The target was a bacterial caffeoyl-CoA O-methyltransferase, and the sequence used may represent one domain of it. Its binding site was a largely hydrophobic surface of strands and adjoining helix, with several charged residues in the strands and loops. All structures and binding effects described here were computed, and none was measured.

Target sequence: MSIFLVAARNILEIGTLGGYSTIWLARALPSGGRIVTLEASEKHAEIARSNIERANLNDRIEIRVGLALDSLKQIENEKYEPFYFIFIDADKQNNPAYFEWALKLSRPGTVIIGDNVVREGEVIDNTSNDPRVQGIRRFYELIAAEPRVSATALQTVGSKGYDGFVMAVVKE

The binder was a nanobody (VHH) of 116 residues, and its variants formed a ranked series.

Starting sequence: QLQLVESGGGLVQAGGSMRLSCAASGSYNPVFMGWHRQAPGKQRELVAAILFGKLFYDDSVKGRFTISRDNTKNTVYLQMNSLKVEDTAVYYCARLVLDEPARWYWGQGTQVTVSS

The two are predicted to dock like this:
Amino acid sequence: MSIFLVAARNILEIGTLGGYSTIWLARALPSGGRIVTLEASEKHAEIARSNIERANLNDRIEIRVGLALDSLKQIENEKYEPFYFIFIDADKQNNPAYFEWALKLSRPGTVIIGDNVVREGEVIDNTSNDPRVQGIRRFYELIAAEPRVSATALQTVGSKGYDGFVMAVVKE
Amino acid sequence: QLQLVESGGGLVQAGGSMRLSCAASGSYNPVFMGWHRQAPGKQRELVAAILFGKLFYDDSVKGRFTISRDNTKNTVYLQMNSLKVEDTAVYYCARLVLDEPARWYWGQGTQVTVSS
Repeated sequence: MSIFLVAARNILEIGTLGGYSTIWLARALPSGGRIVTLEASEKHAEIARSNIERANLNDRIEIRVGLALDSLKQIENEKYEPFYFIFIDADKQNNPAYFEWALKLSRPGTVIIGDNVVREGEVIDNTSNDPRVQGIRRFYELIAAEPRVSATALQTVGSKGYDGFVMAVVKE
Repeated sequence: QLQLVESGGGLVQAGGSMRLSCAASGSYNPVFMGWHRQAPGKQRELVAAILFGKLFYDDSVKGRFTISRDNTKNTVYLQMNSLKVEDTAVYYCARLVLDEPARWYWGQGTQVTVSS
């Protein structure tokens, strides 16, 4: 059974929206690769399905509709194979929880990327009450303190951490 | 194996322009393509990137540098305008490819020297 042999070719996306990044990722997959993408909005999922069908990528993309934290728990309960690449691009206030789930669903060598772009014109400081800013700050703190990942592979340190992305690689 | 070769570096006067090229050998669809630089005695830093088709720039180069790609030549460019002495560095291109496992590929570097 090819499922037994190639458990390592799946990637996870947290946050589908209209499917733009989903399609980009699906086109970058190796042969036999698949993406599981999580979306809370049925309306956004319908738009994404239409775009995916138009791109002829139905066979490579599985959309799961529901709250991302619930969908992540369901994936764990199904004993889904670990993902080798995980992209976090959803509600920023939950980035810390998504990172913890990404580690749980990963394996050695998994690359985790978080899209931490704060909308243009927003001010970021230590005392911000904006939950999105707090989530991004906590996300960076968790990654920096996490012994299971290599933080030095990210090139996102300093002031750029609020306007870019974060990359981590899961260690052995 | 994917190989990345930078070209286009050299000496330029402050205020001048230069375009770097990063040609890739091999047929891969990267999710990340970027330019990093390392000045003497400093850590390597990301200056421009394409991630999932989105463009990112370090604040120090925003408005002066433009990253672009030519898929037919499998090449990524960095157009550098209004160059400053502090832009002096070795410039490296990098790509992240969704092989299993996901892999980083780096070029050998090209020197850019901006004289006053």

Numbering runs sequentially along each chain and follows no antibody scheme. Each step mutated the reference, meaning the best design so far, and was compared with it.

## Step 1: P30S/A102P

P30S/A102P left computed binding about the same, and the starting design remained the reference. In CDR1, serine at 30 only grazed target Trp24, as proline had. In CDR3, Pro102 kept alanine's contact with target Val111 and added Tyr84, but binder Leu98 lost its backbone hydrogen bond to that tyrosine. The gains and losses may have cancelled.

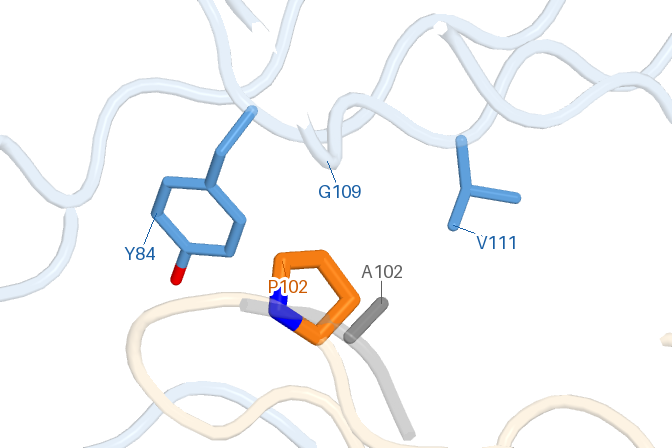
A102P is shown with the old side chain in gray, the new one in orange, and target Tyr84, Gly109 and Val111 in blue. Dashes in these pictures mark polar contacts in a single prediction; the text goes by what most predictions agree on, which may be fewer bonds.

## Step 2: F56Y/P101G

With F56Y/P101G the design ranked better and became the reference. The pose shifted, and the CDR2 ring at 56 stayed against target Gly164 and Phe165 while exchanging Val117 for Leu154 and Thr156. Gly101 brushed target Tyr84, where proline had made no steady contact, and binder Leu96 gained packing against target Phe85 and Val111. The new seating may have helped, but neither mutation could be credited alone.

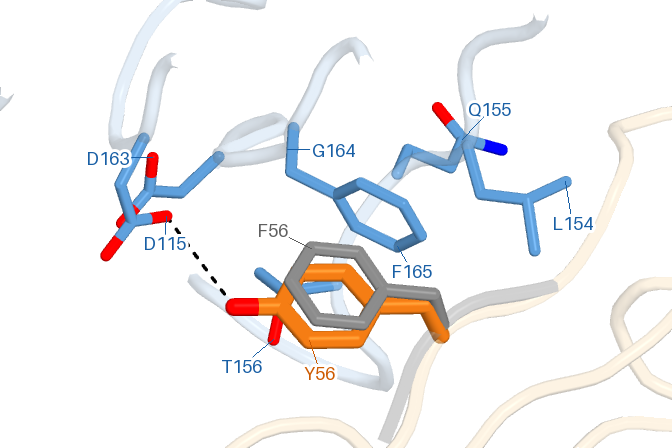
F56Y is shown near target Leu154, Thr156, Gly164 and Phe165, with the old binder laid onto the new pose.

## Step 3: G101V

Computed binding went up with G101V, which was carried forward. Valine, like glycine, only skimmed target Tyr84, so its own contacts did not explain the gain. Elsewhere, binder Tyr57 and Asp99 formed backbone hydrogen bonds to target Thr156 and Tyr84, respectively, and binder Leu98 traded target Leu29 for Ile11. A branched residue in place of flexible glycine may have steadied CDR3.

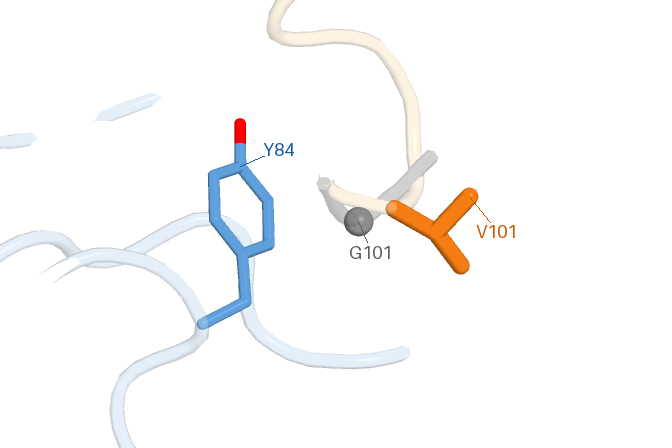
G101V is shown beside target Tyr84.

## Step 4: F52V/Y56A

F52V/Y56A ranked about level with the reference and was not kept. In CDR2, Val52 held on to target Trp24 and Phe87, lost Leu25 and Phe85, and reached Ser21. Ala56 still met target Leu154 and Phe165, though no longer Gly164. Removing both rings at no clear cost suggested that neither position strictly required an aromatic side chain.

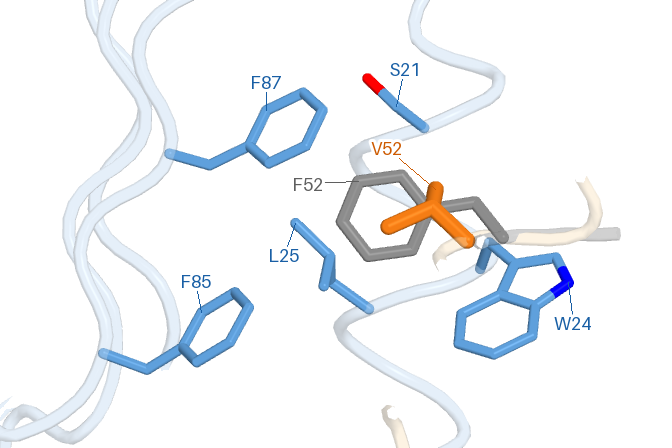
F52V is shown among target Ser21, Trp24, Leu25, Phe85 and Phe87.

## Step 5: F52W/D99Y

The F52W/D99Y variant was predicted to bind far worse and was set aside. In a shifted pose, Trp52 gave up target Trp24, Leu25 and Phe85 for Ser21 and Ile113. Tyr99 lacked aspartate's backbone hydrogen bond to target Tyr84 and only brushed Pro30. The indole may have been too bulky for the space between helix and strands, although the CDR3 mutation could also have been responsible.

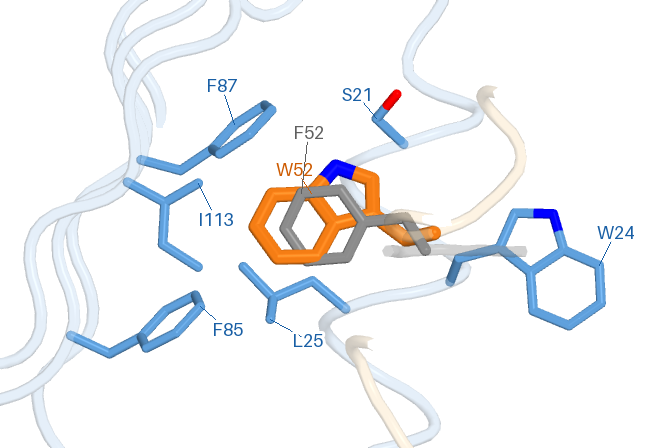
F52W is shown with target Ser21, Trp24, Leu25, Phe85, Phe87 and Ile113.

## Step 6: K54G/D99F

K54G/D99F sent computed binding sharply down, and the reference stood. Glycine removed the salt bridge from CDR2 Lys54 to target Asp163, along with the lysine's unfavorable proximity to target Arg119. Phe99 preserved the backbone hydrogen bond to target Tyr84, but binder Tyr57 and Glu100 lost theirs to target Thr156 and Arg107. The missing charge pair was a plausible cause, though it was not tested separately.

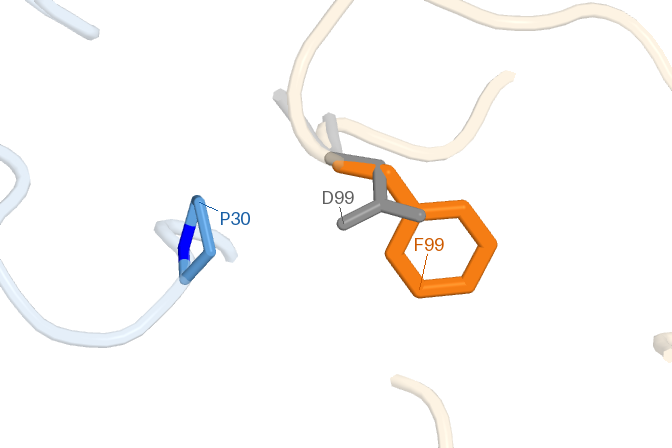
D99F is shown near target Pro30.

## Step 7: L51F

L51F ranked worse and was dropped. Leu51 in CDR2 had rested on target Ile113 and Phe165, whereas phenylalanine kept Ile113 but left Phe165 for Phe85 and Phe87. Its neighbor, binder Phe52, lost contact with Phe85, suggesting that the adjacent rings competed for the same surface.

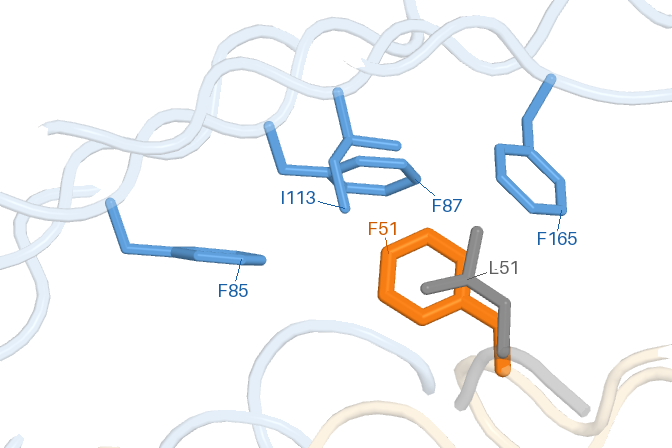
L51F is shown among target Phe85, Phe87, Ile113 and Phe165.

## Step 8: G53N

Predicted binding was essentially unchanged by G53N, so glycine stayed. Either residue at this CDR2 position made only glancing contact with target Trp24. Binder Lys54 gained a salt bridge to target Asp89, and binder Tyr56 a hydrogen bond to target Asp115, but the cost of taking polar groups out of water may have offset these additions.

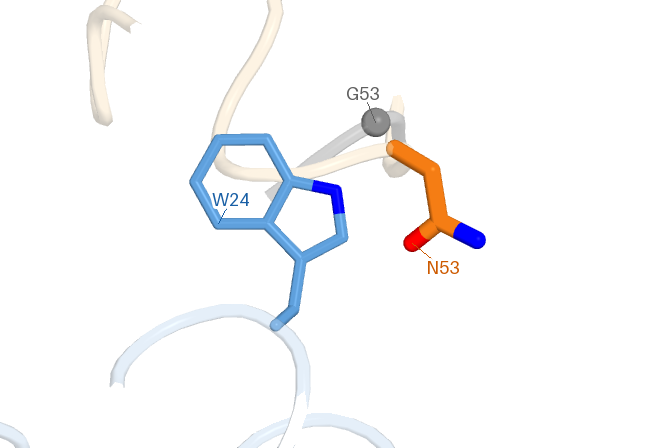
G53N is shown beside target Trp24.

## Step 9: L96F

With L96F, the design ranked far worse and was discarded. Leu96 in CDR3 had lain against target Phe85 and Val111, and phenylalanine exchanged Val111 for Met167. The pose moved, separating binder Leu46 from target Leu154, and binder Ala49 and Tyr56 from target Phe165. The larger ring apparently could not fit without disturbing packing elsewhere.

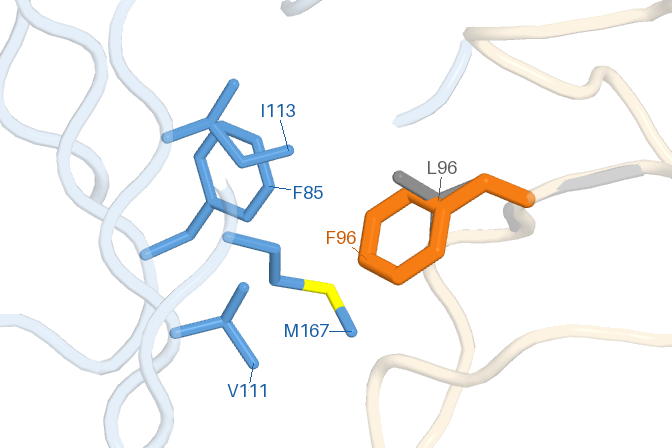
L96F is shown with target Phe85, Val111, Ile113 and Met167, with the old binder laid onto the new pose.

## Step 10: Y56F

The reversion Y56F made little difference to computed binding, and tyrosine was retained. Phenylalanine still covered target Gly164 and Phe165, with Val157 replacing Leu154. The hydroxyl therefore seemed dispensable in this background, a reason for caution in attributing the gain of step 2 to it.

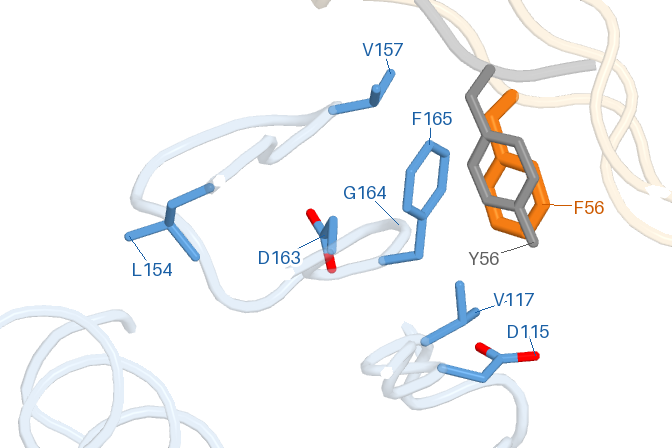
Y56F is shown near target Leu154, Val157, Gly164 and Phe165.

## Step 11: N29W/F52L

N29W/F52L was predicted to bind better and became the new reference. Asn29 in CDR1 had only grazed target Arg27 and Ala28, while tryptophan packed against both and against Trp24. Leu52 kept target Trp24, Leu25 and Phe87, exchanging Phe85 for Ser21. Binder Pro30 also gained a backbone hydrogen bond to target Trp24, and binder Leu98 reached target Ala28. Fuller coverage of the helix probably helped, but the credit belonged to the pair.

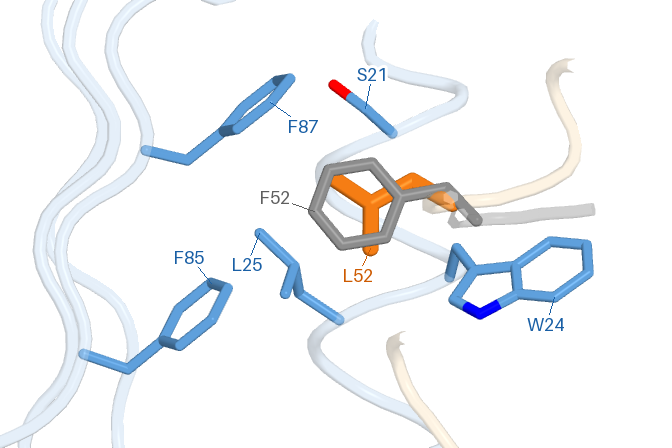
F52L is shown among target Ser21, Trp24, Leu25, Phe85 and Phe87.

## Step 12: D99P

Computed binding went down with D99P, and aspartate was kept. Pro99 lost the backbone hydrogen bond to target Tyr84 and made only light contact with Arg9, Pro30 and Tyr84 of the target. Binder Leu98 took up a backbone bond to Tyr84, evidently without compensating. Proline lacks an amide hydrogen and restricts the backbone, either of which may have been unfavorable here.

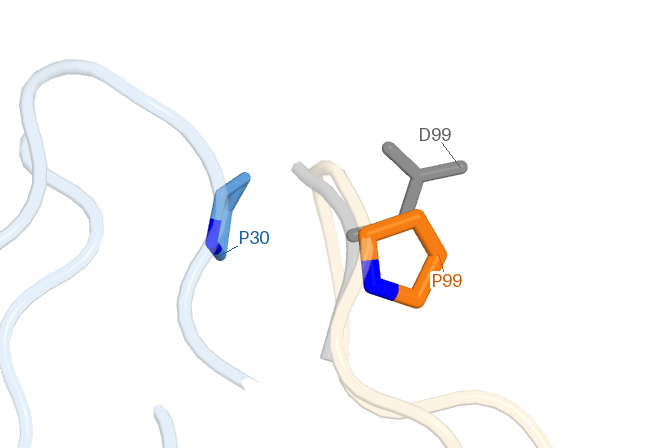
D99P is shown near target Pro30.

## Step 13: L98V

L98V ranked far worse, leaving the reference unchanged. Leu98 in CDR3 had spanned target Ile11, Ala28 and Phe85. Valine kept Ile11 and Phe85 and met Tyr84, but lost Ala28. With no other contact changes evident, the large penalty suggested that leucine's extra reach, from the strands to the helix, mattered.

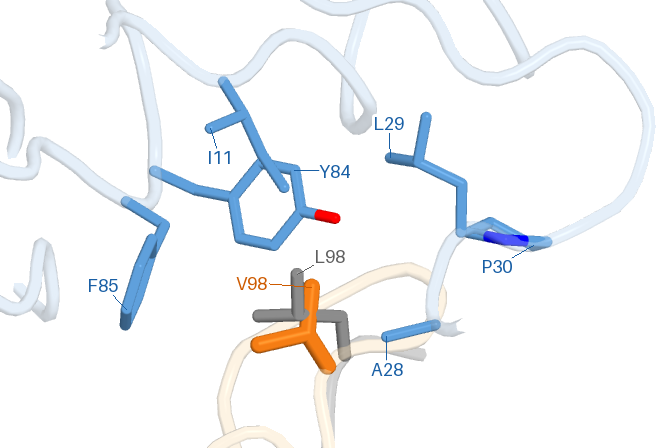
L98V is shown with target Ile11, Ala28, Tyr84 and Phe85.

## Step 14: V101G/A102P

V101G/A102P ranked on a par with the reference and was not adopted. Position 101 remained at the fringe of target Tyr84, while Pro102 again packed against target Tyr84 as well as Val111. Since valine had outranked glycine in step 3, proline may have made up for its removal through added packing or loop stiffness.

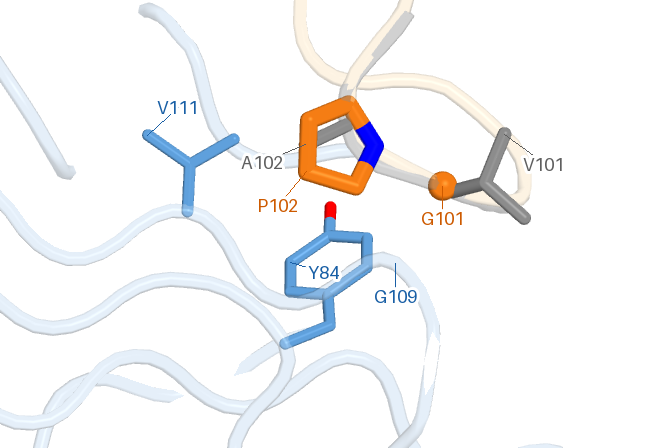
V101G and A102P are shown with target Tyr84, Gly109 and Val111.

## Step 15: L52Y/Y57L

After L52Y/Y57L, computed binding fell steeply, and neither mutation was kept. Tyr52 formed a hydrogen bond to target Asp115 but lost Leu25, and binder Leu98 came away from target Ala28. Leu57 in CDR2 lost the faint contact that tyrosine had made with target Thr156. As in step 5, excess bulk at 52 was a possible cause, although a structural role for Tyr57 could not be excluded.

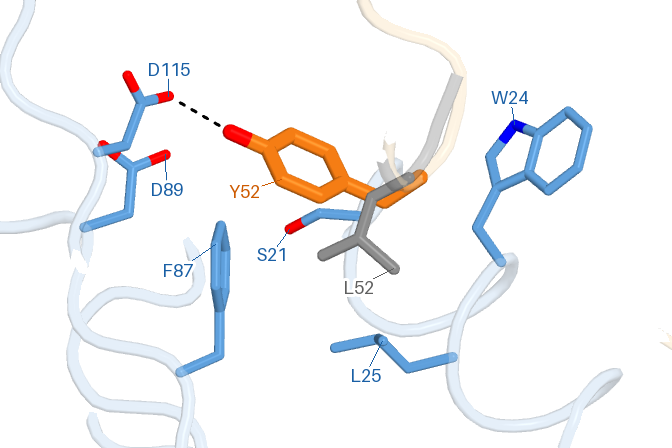
L52Y is shown among target Ser21, Trp24, Leu25, Phe87 and Asp115.

## Step 16: P30L/Y56E

The P30L/Y56E design ranked far worse and was rejected. It could not be placed reliably on the target, so its contacts were unknown. In the reference, the backbone hydrogen bond of Pro30 engaged target Trp24, while Tyr56 bonded to target Asp115 and lay against Asp163, Gly164 and Phe165. Glutamate may have been repelled by those aspartates, or leucine may have reshaped CDR1.

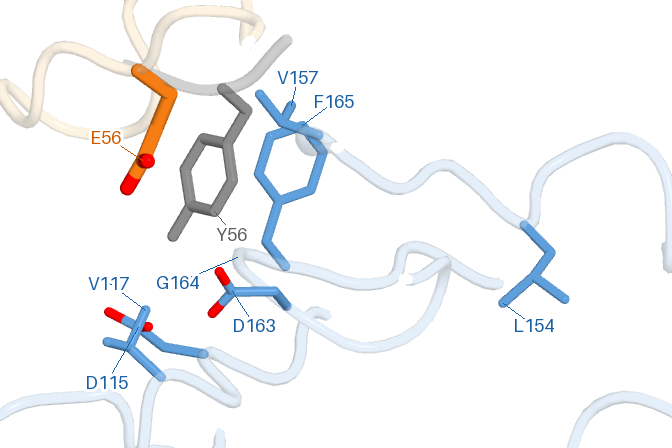
Y56E is shown with target Asp115, Asp163, Gly164 and Phe165.

## Step 17: V101L

V101L left predicted binding much as it was, and valine remained. Leucine likewise only skimmed target Tyr84, so the longer side chain seemed to find no additional surface to bury.

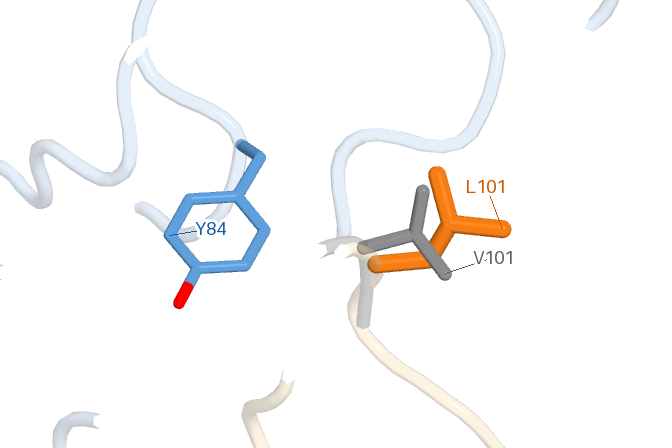
V101L is shown beside target Tyr84.

## The final design

The best design overall was the reference from step 11, carrying N29W/F52L/F56Y/P101V relative to the start. It ranked far better than the starting design, and its interface was predicted with confidence.

Final sequence: QLQLVESGGGLVQAGGSMRLSCAASGSYWPVFMGWHRQAPGKQRELVAAILLGKLYYDDSVKGRFTISRDNTKNTVYLQMNSLKVEDTAVYYCARLVLDEVARWYWGQGTQVTVSS

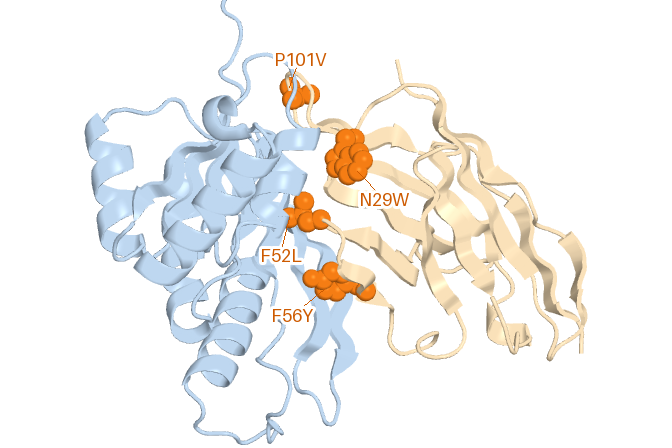
The whole final complex is shown with the target in pale blue, the binder in pale orange, and side chains that differ from the start as orange spheres.

## What the predictions favored

The predictions favored broad hydrophobic coverage by side chains of closely matched size. Binder Leu51, Leu96 and Leu98 gave the clearest evidence, because each was mutated alone. Phenylalanine ranked worse at 51 and far worse at 96, as did valine at 98. In the final model, binder Phe32, Leu46 and Trp104 extended the packing over target Leu154, Phe165 and Met167, although they were never varied.

Against the target helix, the favored combination was a broad tryptophan at binder position 29 with leucine at 52. Near target Asp115 and Asp163, it was lysine at 54 with an uncharged residue at 56, where tyrosine and phenylalanine ranked alike. In CDR3, the predictions favored keeping Asp99, with its backbone hydrogen bond to target Tyr84, and placing valine or leucine at 101.

Proline at 99 was a choice to avoid. Tryptophan or tyrosine at 52, glycine at 54, glutamate at 56, leucine at 30 or 57, and aromatic residues at 99 also warranted caution, although each appeared only in a double mutant that ranked far worse. Overall, a new contact did little for predicted binding when it came at the expense of the hydrophobic fit across helix and strands.